# Fitting an antibody Fv to a colicin D immunity domain

A phenylalanine, the second of an adjacent pair, sits on a helix studded with acidic side chains. It belongs to our target, a colicin D immunity protein domain-containing protein from Nocardiaceae, possibly shown here as a single domain.

Target sequence: MTKHQISVEAMLSQYRELIEAFVQEEISADDFETNFIRIFTNDKSQMPGSEFIILENLFFDVGDYVSDPVLRDSPEDLSGEQLRERAAVTYSKLFGLE

Starting Fv: VH: QVQLQQSDAELVKPGASVKISCKASGYRLRKKAMHWVKQKPEQGLEWIGYIDLKFGVAKYNEKFKGKATLTADKSSSTAYMQLNSLTSEDSAVYFCKMHKPKYWGQGTTLTVSS VL: DIVMTQSQKFMSTSLGNRVSVTCKASQNIDEVVAWFQQKPGQSPKTLIYSASKRYSGVPDRFTGSGSGTDFTLTINNVQSEDLAEYFCQQGYLGRWTFGGGTKLEIK

The predicted pose of the binder on its target:
């Protein structure tokens, strides 16, 4: 593995269990939001590249998540289940066995 | 229809600071990231960074760290960019742009003149 | 940084023609490319994202294609209102860079 690939794996290792737990319905969307944002904003091992873009797209999806259905007033707003669908796509792209 | 209204053109002296605003109408910024872009006359576009209003997260192009500070006021649906220690190299048109939906503001011309 | 190169700075055409604006990336960026239109004195306007997806309200005559390093914006049936400068943009590495632009003139 190259030095770049090792750094990418270090970045990705911070997210794997969290995203997996959310996809498997082991944690709520609110818990996922809180923990994902904490990890993403602490920024220590982010590496430029396609893997970071995939994570950043999920970060933007987390931004579109609105917990209270009454407050969902834009077509871009995501429910917890819609966020889980986005996280599942992310998991497949980053950690999938396809 | 979303509109992004930027503050008026600024004429400032070297060494000063300026704060450019970008107000969304027909849309609430509390949920969305706002990007900022610099365009010099007859030159290309440069990405400055973005601020996400929901989480208070700002990310910067390394070239603009220390030069630009991105902030926002959720209650007024307004994003701000402060530019510090202005020089003639900062003379440009500055655009705000929503990450999603992909609308651009009208631009704010900054002229730094001695 | 990823350099986006638009080799044609100027293009001239006639109404109804088909024109292609090209953009080359200095490395593989998959399909993480957007195209913008900027008319004189105006702000940029998003035309295409993800290399080929047309943004809402953009006429069908604008199409985008390509992946990897070579990208094309095609304008079919050019109209007088298409007089503008066209820019490509990449977002592959979490930071955006832009092509130098291509000015389209209509005879």
């Amino acid at each position: 593995m190259t030095k770049h690939q090792i750094s990418v794996e270090a970045m990705l290792s911070q997210y794997r269990e969290l995203i997996e737990a959310f996809v498997q319905e082991e944690i709520s969307a609110d818990d996922f939001e809180t923990n994902f944002i904490r990890i993403f904003t602490n920024d220590k091992s982010q590496m430029p590249g396609s893997e970071f873009i995939i994570l950043e797209n999920l970060f933007f999806d987390v931004g579109d998540y609105v917990s209270d259905p009454v407050l969902r007033d834009s077509p871009e707003d995501l429910s917890g289940e819609q966020l889980r669908e986005r996280a599942a796509v992310t998991y497949s792209k980053l950690f999938g066995l396809e | 229809q979303v509109q992004l209204q930027q503050s008026d053109a600024e004429l400032v002296k070297p060494g000063a600071s300026v704060k450019i605003s970008c107000k969304a109408s027909g849309y609430r910024l509390r949920k969305k990231a706002m990007h900022w872009v610099k365009q010099k006359p007859e030159q290309g576009l440069e990405w400055i960074g973005y601020i996400d209003l929901k989480f208070g997260v700002a990310k910067y192009n390394e070239k603009f760290k220390g030069k630009a500070t991105l902030t926002a006021d959720k209650s007024s649906s307004t994003a701000y960019m402060q530019l510090n220690s202005l020089t003639s190299e900062d003379s440009a048109v500055y655009f705000c742009k929503m990450h999603k939906p992909k609308y651009w503001g009208q631009g704010t011309t900054l002229t730094v003149s001695s | 940084d990823i350099v986006m190169t638009q080799s044609q700075k100027f293009m001239s055409t006639s109404l109804g023609n088909r024109v292609s604006v090209t953009c080359k990336a200095s490395q593989n960026i998959d399909e993480v490319v957007a195209w913008f239109q900027q008319k004189p004195g105006q702000s940029p306007k998003t035309l295409i994202y993800s290399a080929s997806k047309r943004y809402s309200g953009v006429p069908d005559r604008f199409t985008g294609s390509g992946s990897g390093t070579d990208f094309t914006l095609t304008i079919n049936n050019v109209q007088s209102e298409d007089l503008a400068e066209y820019f490509c943009q990449q977002g592959y590495l979490g930071r955006w860079t832009f092509g130098g632009g291509t000015k389209l003139e209509i005879k």

Every structure and binding outcome here is computed, and none is measured. Numbering runs sequentially along each chain. Binder residues are marked heavy or light, and all others are the target's. The starting design, our initial lead, has no dependable docking position.

## 1. Heavy K31R and heavy K54T

These substitutions replace lysines in CDR-H1 and CDR-H2, neither with an assignable partner. Predicted binding is reduced. The mutant's placement is also uncertain, so contacts cannot explain the drop, and the starting design stays.

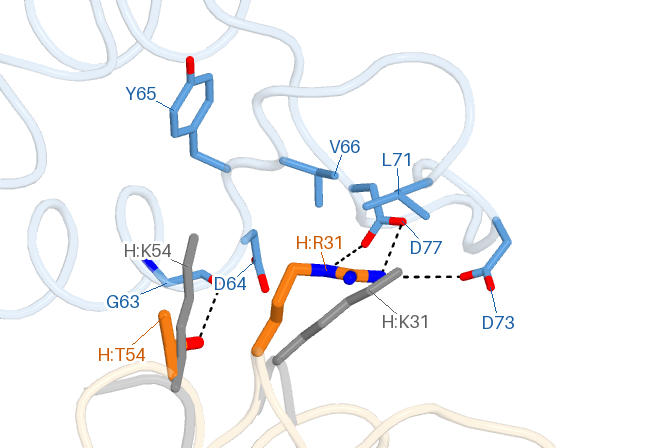
Heavy K31R and K54T near target Asp64, Tyr65 and Asp77, with old side chains gray, new ones orange and target residues blue. In every panel, a dashed line is a polar contact in that particular model; the text follows the consensus of the predictions, so the two can differ.

## 2. Heavy F55Y and light V32K

Heavy Phe55 in CDR-H2 and light Val32 in CDR-L1 likewise have no reliable contacts. Predicted binding improves, and this mutant becomes the current lead. Heavy Tyr55 lies against Ile37, Phe59 and Gly63 and hydrogen-bonds to Glu33, while light Lys32 finds no consistent partner. A ring with a polar tip plausibly suits this acid-edged hydrophobic patch, though neither substitution is tested alone.

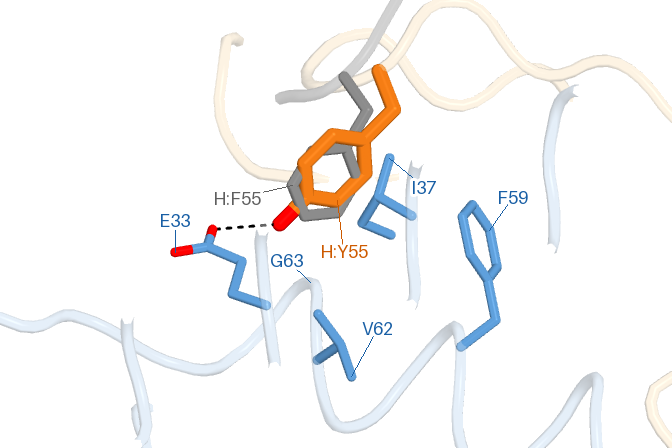
Heavy F55Y with target Glu33, Ile37, Phe59 and Gly63.

## 3. Heavy D52F and heavy K100N

Heavy Asp52 in CDR-H2 rests against Phe59. Heavy Lys100 in CDR-H3 pairs with Asp64 and touches Glu76, but lies near the similarly charged Arg86.

The predicted effect is positive, and both substitutions are kept. The Fv repositions, with heavy Phe52 meeting Phe59, Phe60 and Gly63. Heavy Asn100 hydrogen-bonds to Asp64, Asp77 and the Glu76 backbone, while heavy Pro101 reaches Pro75 and heavy Lys102 pairs with Glu76. Better aromatic packing and a neutral amide near Arg86 may both help.

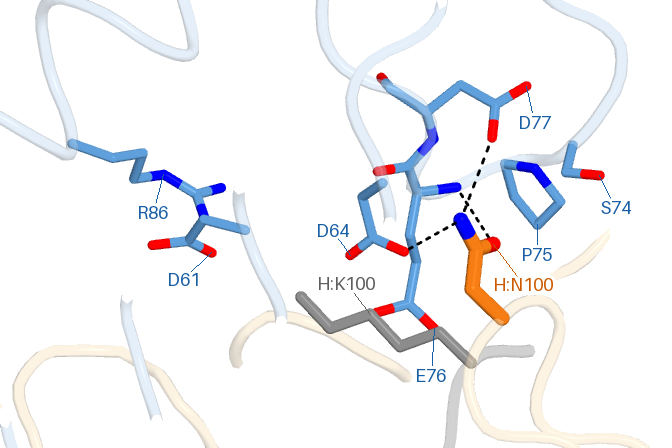
Heavy K100N with target Asp64, Glu76, Asp77 and Arg86.

## 4. Heavy F52D and light K32M

Heavy Phe52 covers Phe59, Phe60 and Gly63. Light Lys32, although near Arg86, now bonds with Asn57 and Asp61. Predicted binding falls, so neither substitution stays. The aspartate retains only Phe59, the methionine just grazes Asn57, and heavy Asn100 loses its bonds to Asp77 and the Glu76 backbone. Either substitution could be responsible.

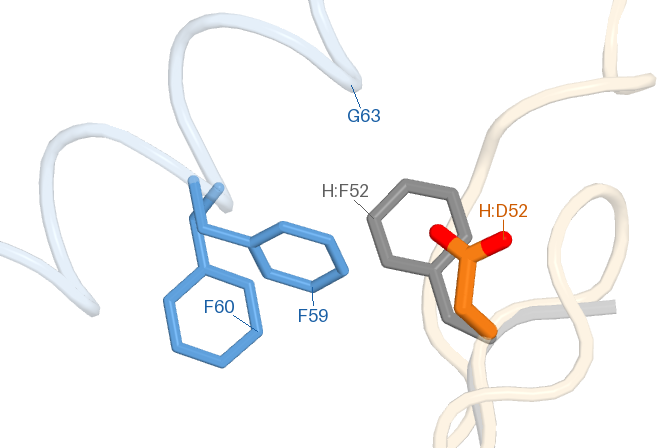
Heavy F52D with target Phe59, Phe60 and Gly63.

## 5. Heavy F52L and heavy K59Y

Heavy Phe52 again starts against the phenylalanine pair, while heavy Lys59 in CDR-H2 hydrogen-bonds to Gln46. Predicted binding is essentially unchanged, and the current lead stands. Leucine touches only Phe59, but heavy Tyr59 keeps the Gln46 bond and adds Phe40 and the target's Phe52. Light Arg95 also pairs with Glu56. These gains may offset the lost packing.

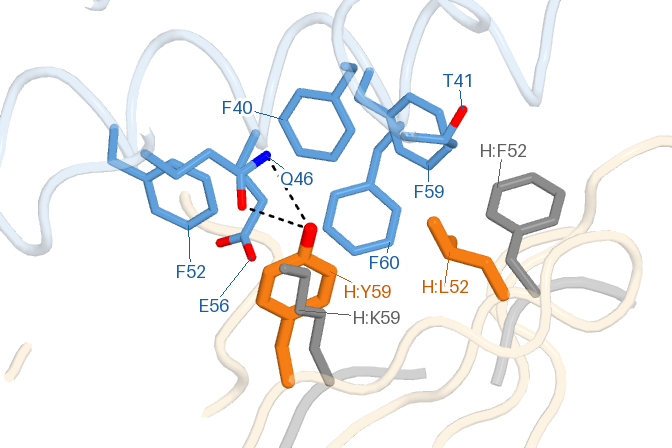
Heavy K59Y and F52L with target Phe40, Gln46, Phe52, Phe59 and Phe60.

## 6. Heavy N100R and heavy K102S

Heavy Asn100 links Asp64, Asp77 and the Glu76 backbone, and heavy Lys102 forms a salt bridge with Glu76. The predicted effect is negative, and the mutant is dropped. Arginine pairs with Asp64 but gives up the other hydrogen bonds, serine has no stable partner, and contacts around Pro75 disappear. A looser hold on this loop is the likely cost.

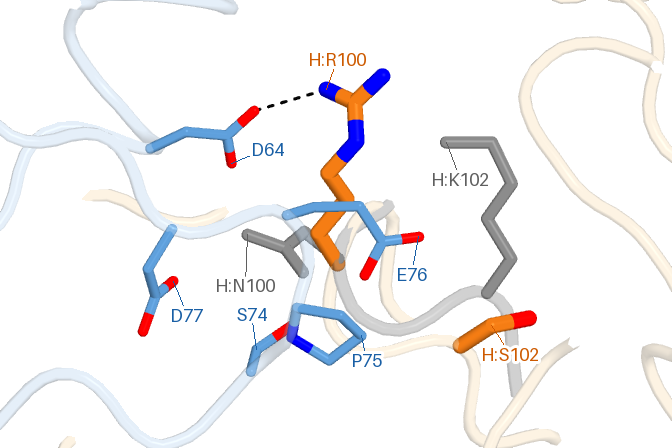
Heavy N100R and K102S with target Asp64, Pro75, Glu76 and Asp77.

## 7. Heavy Y50F and light Y92Q

Heavy Tyr50 in CDR-H2 touches Phe60 and hydrogen-bonds to Glu56, while light Tyr92 in CDR-L3 bonds to Lys93. Predicted binding is reduced, so both tyrosines stay. In a shifted pose, heavy Phe50 meets Phe59 instead and light Gln92 meets Ile53. Losing the hydroxyl bonds may unsettle the Fv, since heavy Asn100 sheds contacts too.

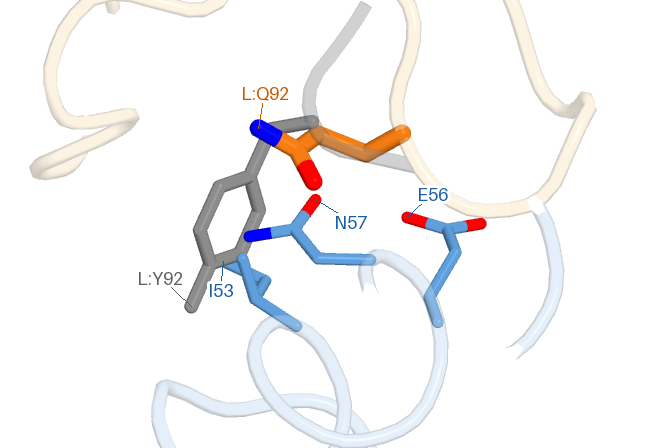
Light Y92Q with target Ile53, Glu56 and Asn57, the old binder overlaid on the new pose.

## 8. Light Y55R and light L93I

Light Tyr55 in CDR-L2 leans on Pro75 and hydrogen-bonds to Glu76, and light Leu93 in CDR-L3 touches Ile53. This pair lowers predicted binding and is discarded. Isoleucine keeps Ile53, but arginine makes no lasting contact, and CDR-H3 loosens from the Pro75 loop. The missing ring seems the likelier cause, as aromatic faces sit well against proline.

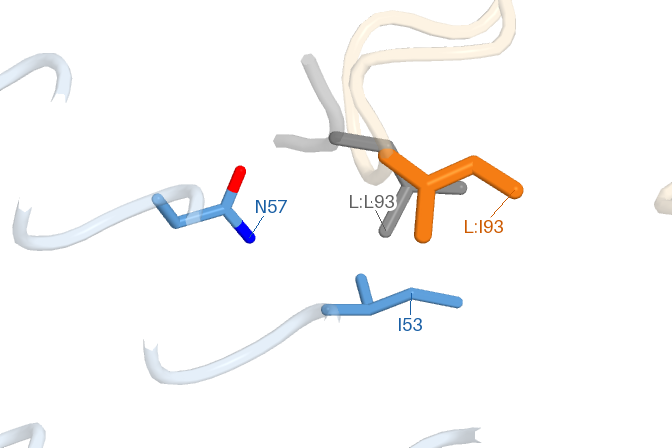
Light L93I with target Ile53 and Asn57.

## 9. Heavy N100R and light D30W

Heavy Asn100 holds Asp64 and the Glu76–Asp77 stretch, while light Asp30 in CDR-L1 pairs with Lys93. The predicted effect is negative, leaving the current lead in place. Tryptophan touches Lys93 without the charge pairing. Arginine forms salt bridges with Asp61 and Asp64, but approaches Arg86 and again lacks asparagine's loop bonds. Those bonds may matter more than added charge.

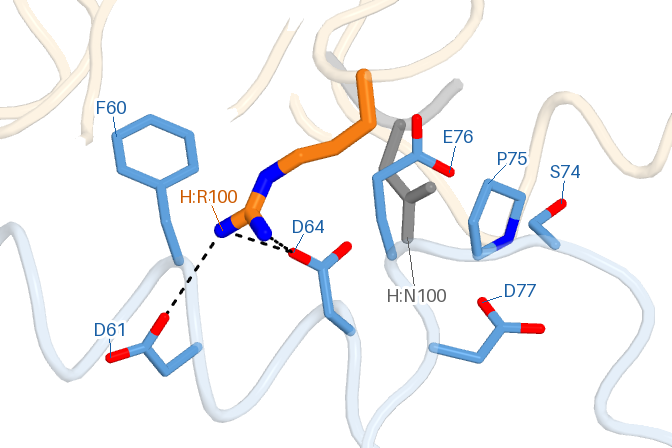
Heavy N100R with target Asp61, Asp64, Glu76 and Asp77.

## 10. Light D30E and light G91L

Light Asp30 pairs with Lys93, and light Gly91 in CDR-L3 only brushes Asn57. Predicted binding is improved, and both are carried forward. The new side chains explain little, since glutamate loses Lys93 and leucine scarcely reaches Glu76. The benefit may be indirect: the light Gly94 backbone now bonds to Asn57, and light Arg95 engages Ile53 and Glu56.

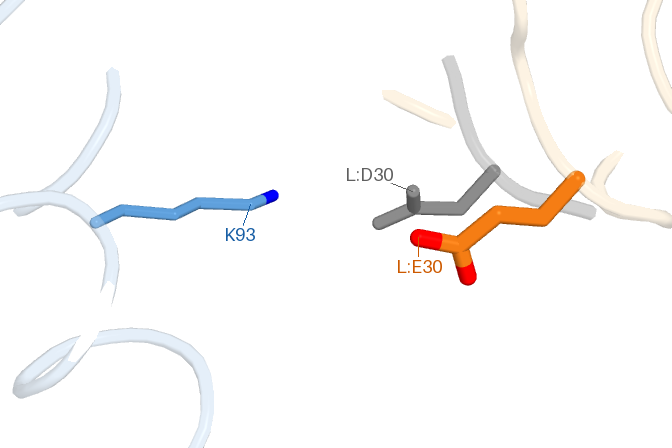
Light D30E with target Lys93.

## 11. Heavy F52D and heavy N100K

Restoring these original residues removes heavy Phe52 from Phe59 and Phe60, and heavy Asn100 from its hydrogen bonds. Predicted binding drops sharply, and the current lead stays. The pose moves and several heavy-chain lysines gain salt bridges, but contacts with Phe60 and Pro75 are lost. Charge pairing apparently cannot replace that close fit.

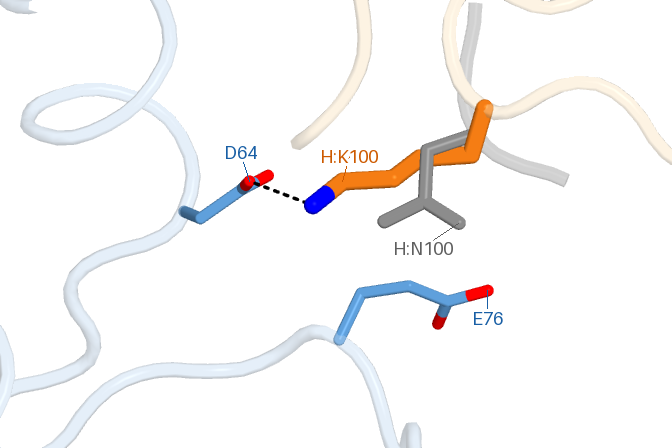
Heavy N100K with target Asp64 and Glu76, the old binder overlaid on the new pose.

## 12. Heavy F52L and heavy Y55T

Heavy Phe52 touches Phe59 and Phe60, while heavy Tyr55 now spans Ile37, Thr41 and Phe59. The predicted effect is negative, so both rings remain. Leucine keeps only Phe59 and threonine only Thr41. Because leucine was tolerated alongside heavy Tyr59, the cost may come from the threonine or from shrinking both side chains together.

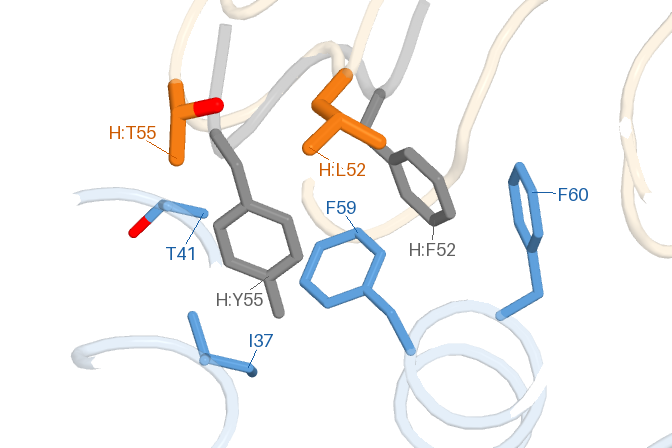
Heavy F52L and Y55T with target Ile37, Thr41, Phe59 and Phe60.

## 13. Light L91Y and light G94P

Light Leu91 just reaches Glu76, and the light Gly94 backbone bonds to Asn57. Predicted binding improves, making this mutant the current lead. Tyrosine lies along Glu76 and hydrogen-bonds to it, while proline nestles against Glu56, Asn57 and Phe60 and may stiffen CDR-L3. Together these seem to outweigh the hydrogen bonds lost from light Tyr55 and light Tyr92.

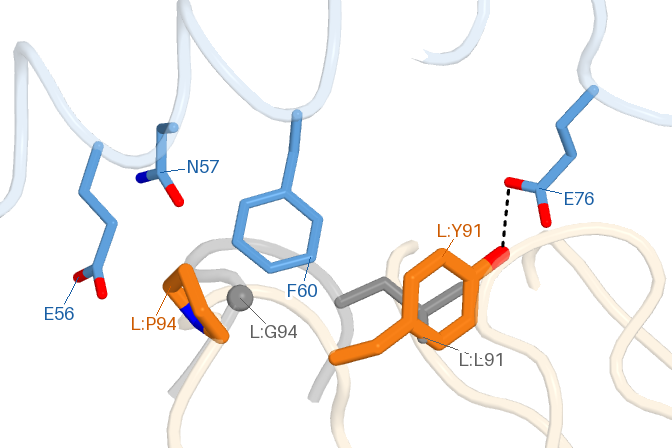
Light G94P and L91Y with target Glu56, Asn57, Phe60 and Glu76.

## 14. Heavy R28S and heavy G56D

Heavy Arg28 in CDR-H1 touches Leu71 and pairs with Asp73, whereas heavy Gly56 in CDR-H2 has no regular partner. Predicted binding is greatly reduced, and the mutant is set aside. Neither new residue holds the target, and heavy Lys31 and heavy His35 lose contacts. The missing arginine may be responsible, or the aspartate may strain its loop and repel this acidic surface.

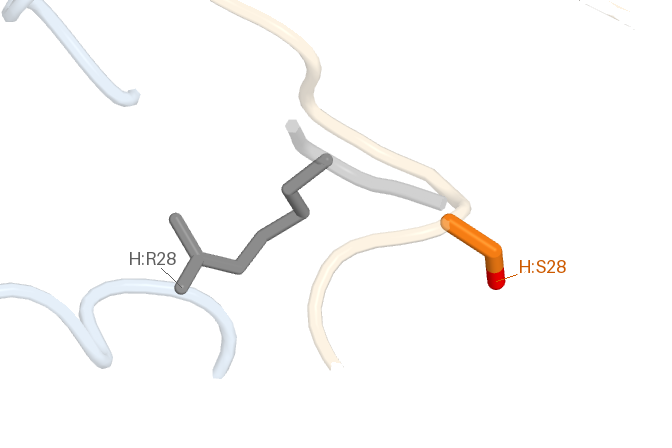
Heavy R28S, the old binder overlaid on the new pose, with no target residue near enough to draw.

## 15. Heavy N100K and light Y91H

Heavy Asn100 and light Tyr91 both hydrogen-bond to Glu76, the asparagine through that residue's backbone. The predicted effect is strongly negative, and neither substitution is kept. Lysine pairs with Asp64 but sits near Arg86, and histidine makes no persistent contact. Weakening both chains' hold on Glu76 probably explains the size of the loss.

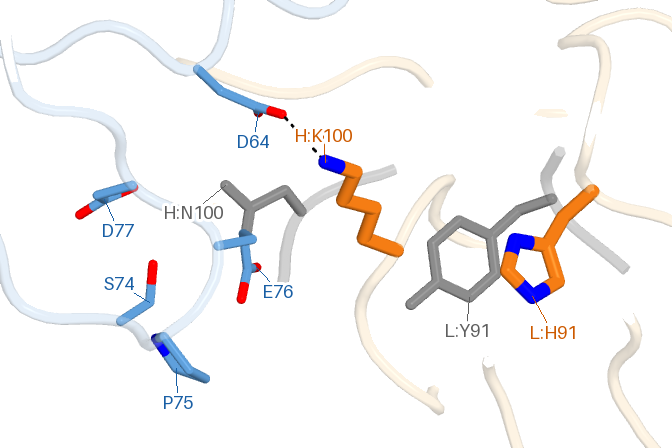
Heavy N100K and light Y91H with target Asp64, Glu76 and Asp77.

## What the target wants

The best design is mutant 13, carrying heavy D52F, F55Y and K100N with light D30E, V32K, G91Y and G94P. Its interface is confidently modelled, and its predicted binding is far better than the start's.

Final Fv: VH: QVQLQQSDAELVKPGASVKISCKASGYRLRKKAMHWVKQKPEQGLEWIGYIFLKYGVAKYNEKFKGKATLTADKSSSTAYMQLNSLTSEDSAVYFCKMHNPKYWGQGTTLTVSS VL: DIVMTQSQKFMSTSLGNRVSVTCKASQNIEEKVAWFQQKPGQSPKTLIYSASKRYSGVPDRFTGSGSGTDFTLTINNVQSEDLAEYFCQQYYLPRWTFGGGTKLEIK

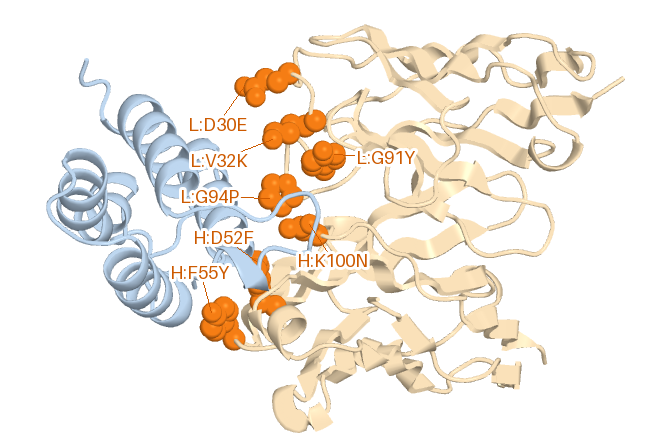
The final complex, target pale blue and binder pale orange, with side chains that differ from the start as orange spheres.

The predictions favor rings over the helical patch around Phe59 and Phe60: heavy Tyr50, heavy Phe52, heavy Tyr55 and light Pro94. Around Asp64 and the Pro75–Asp77 loop, they favor a short neutral amide at heavy 100 and tyrosines at light 55 and light 91. Positive charge appears useful where heavy Arg28 meets Asp73 and heavy Lys102 meets Glu76.

They disfavor lysine or arginine at heavy 100, aspartate at heavy 52 or heavy 56, and shrinking both rings at heavy 52 and heavy 55. Since substitutions always come in pairs, each single-position preference remains an inference.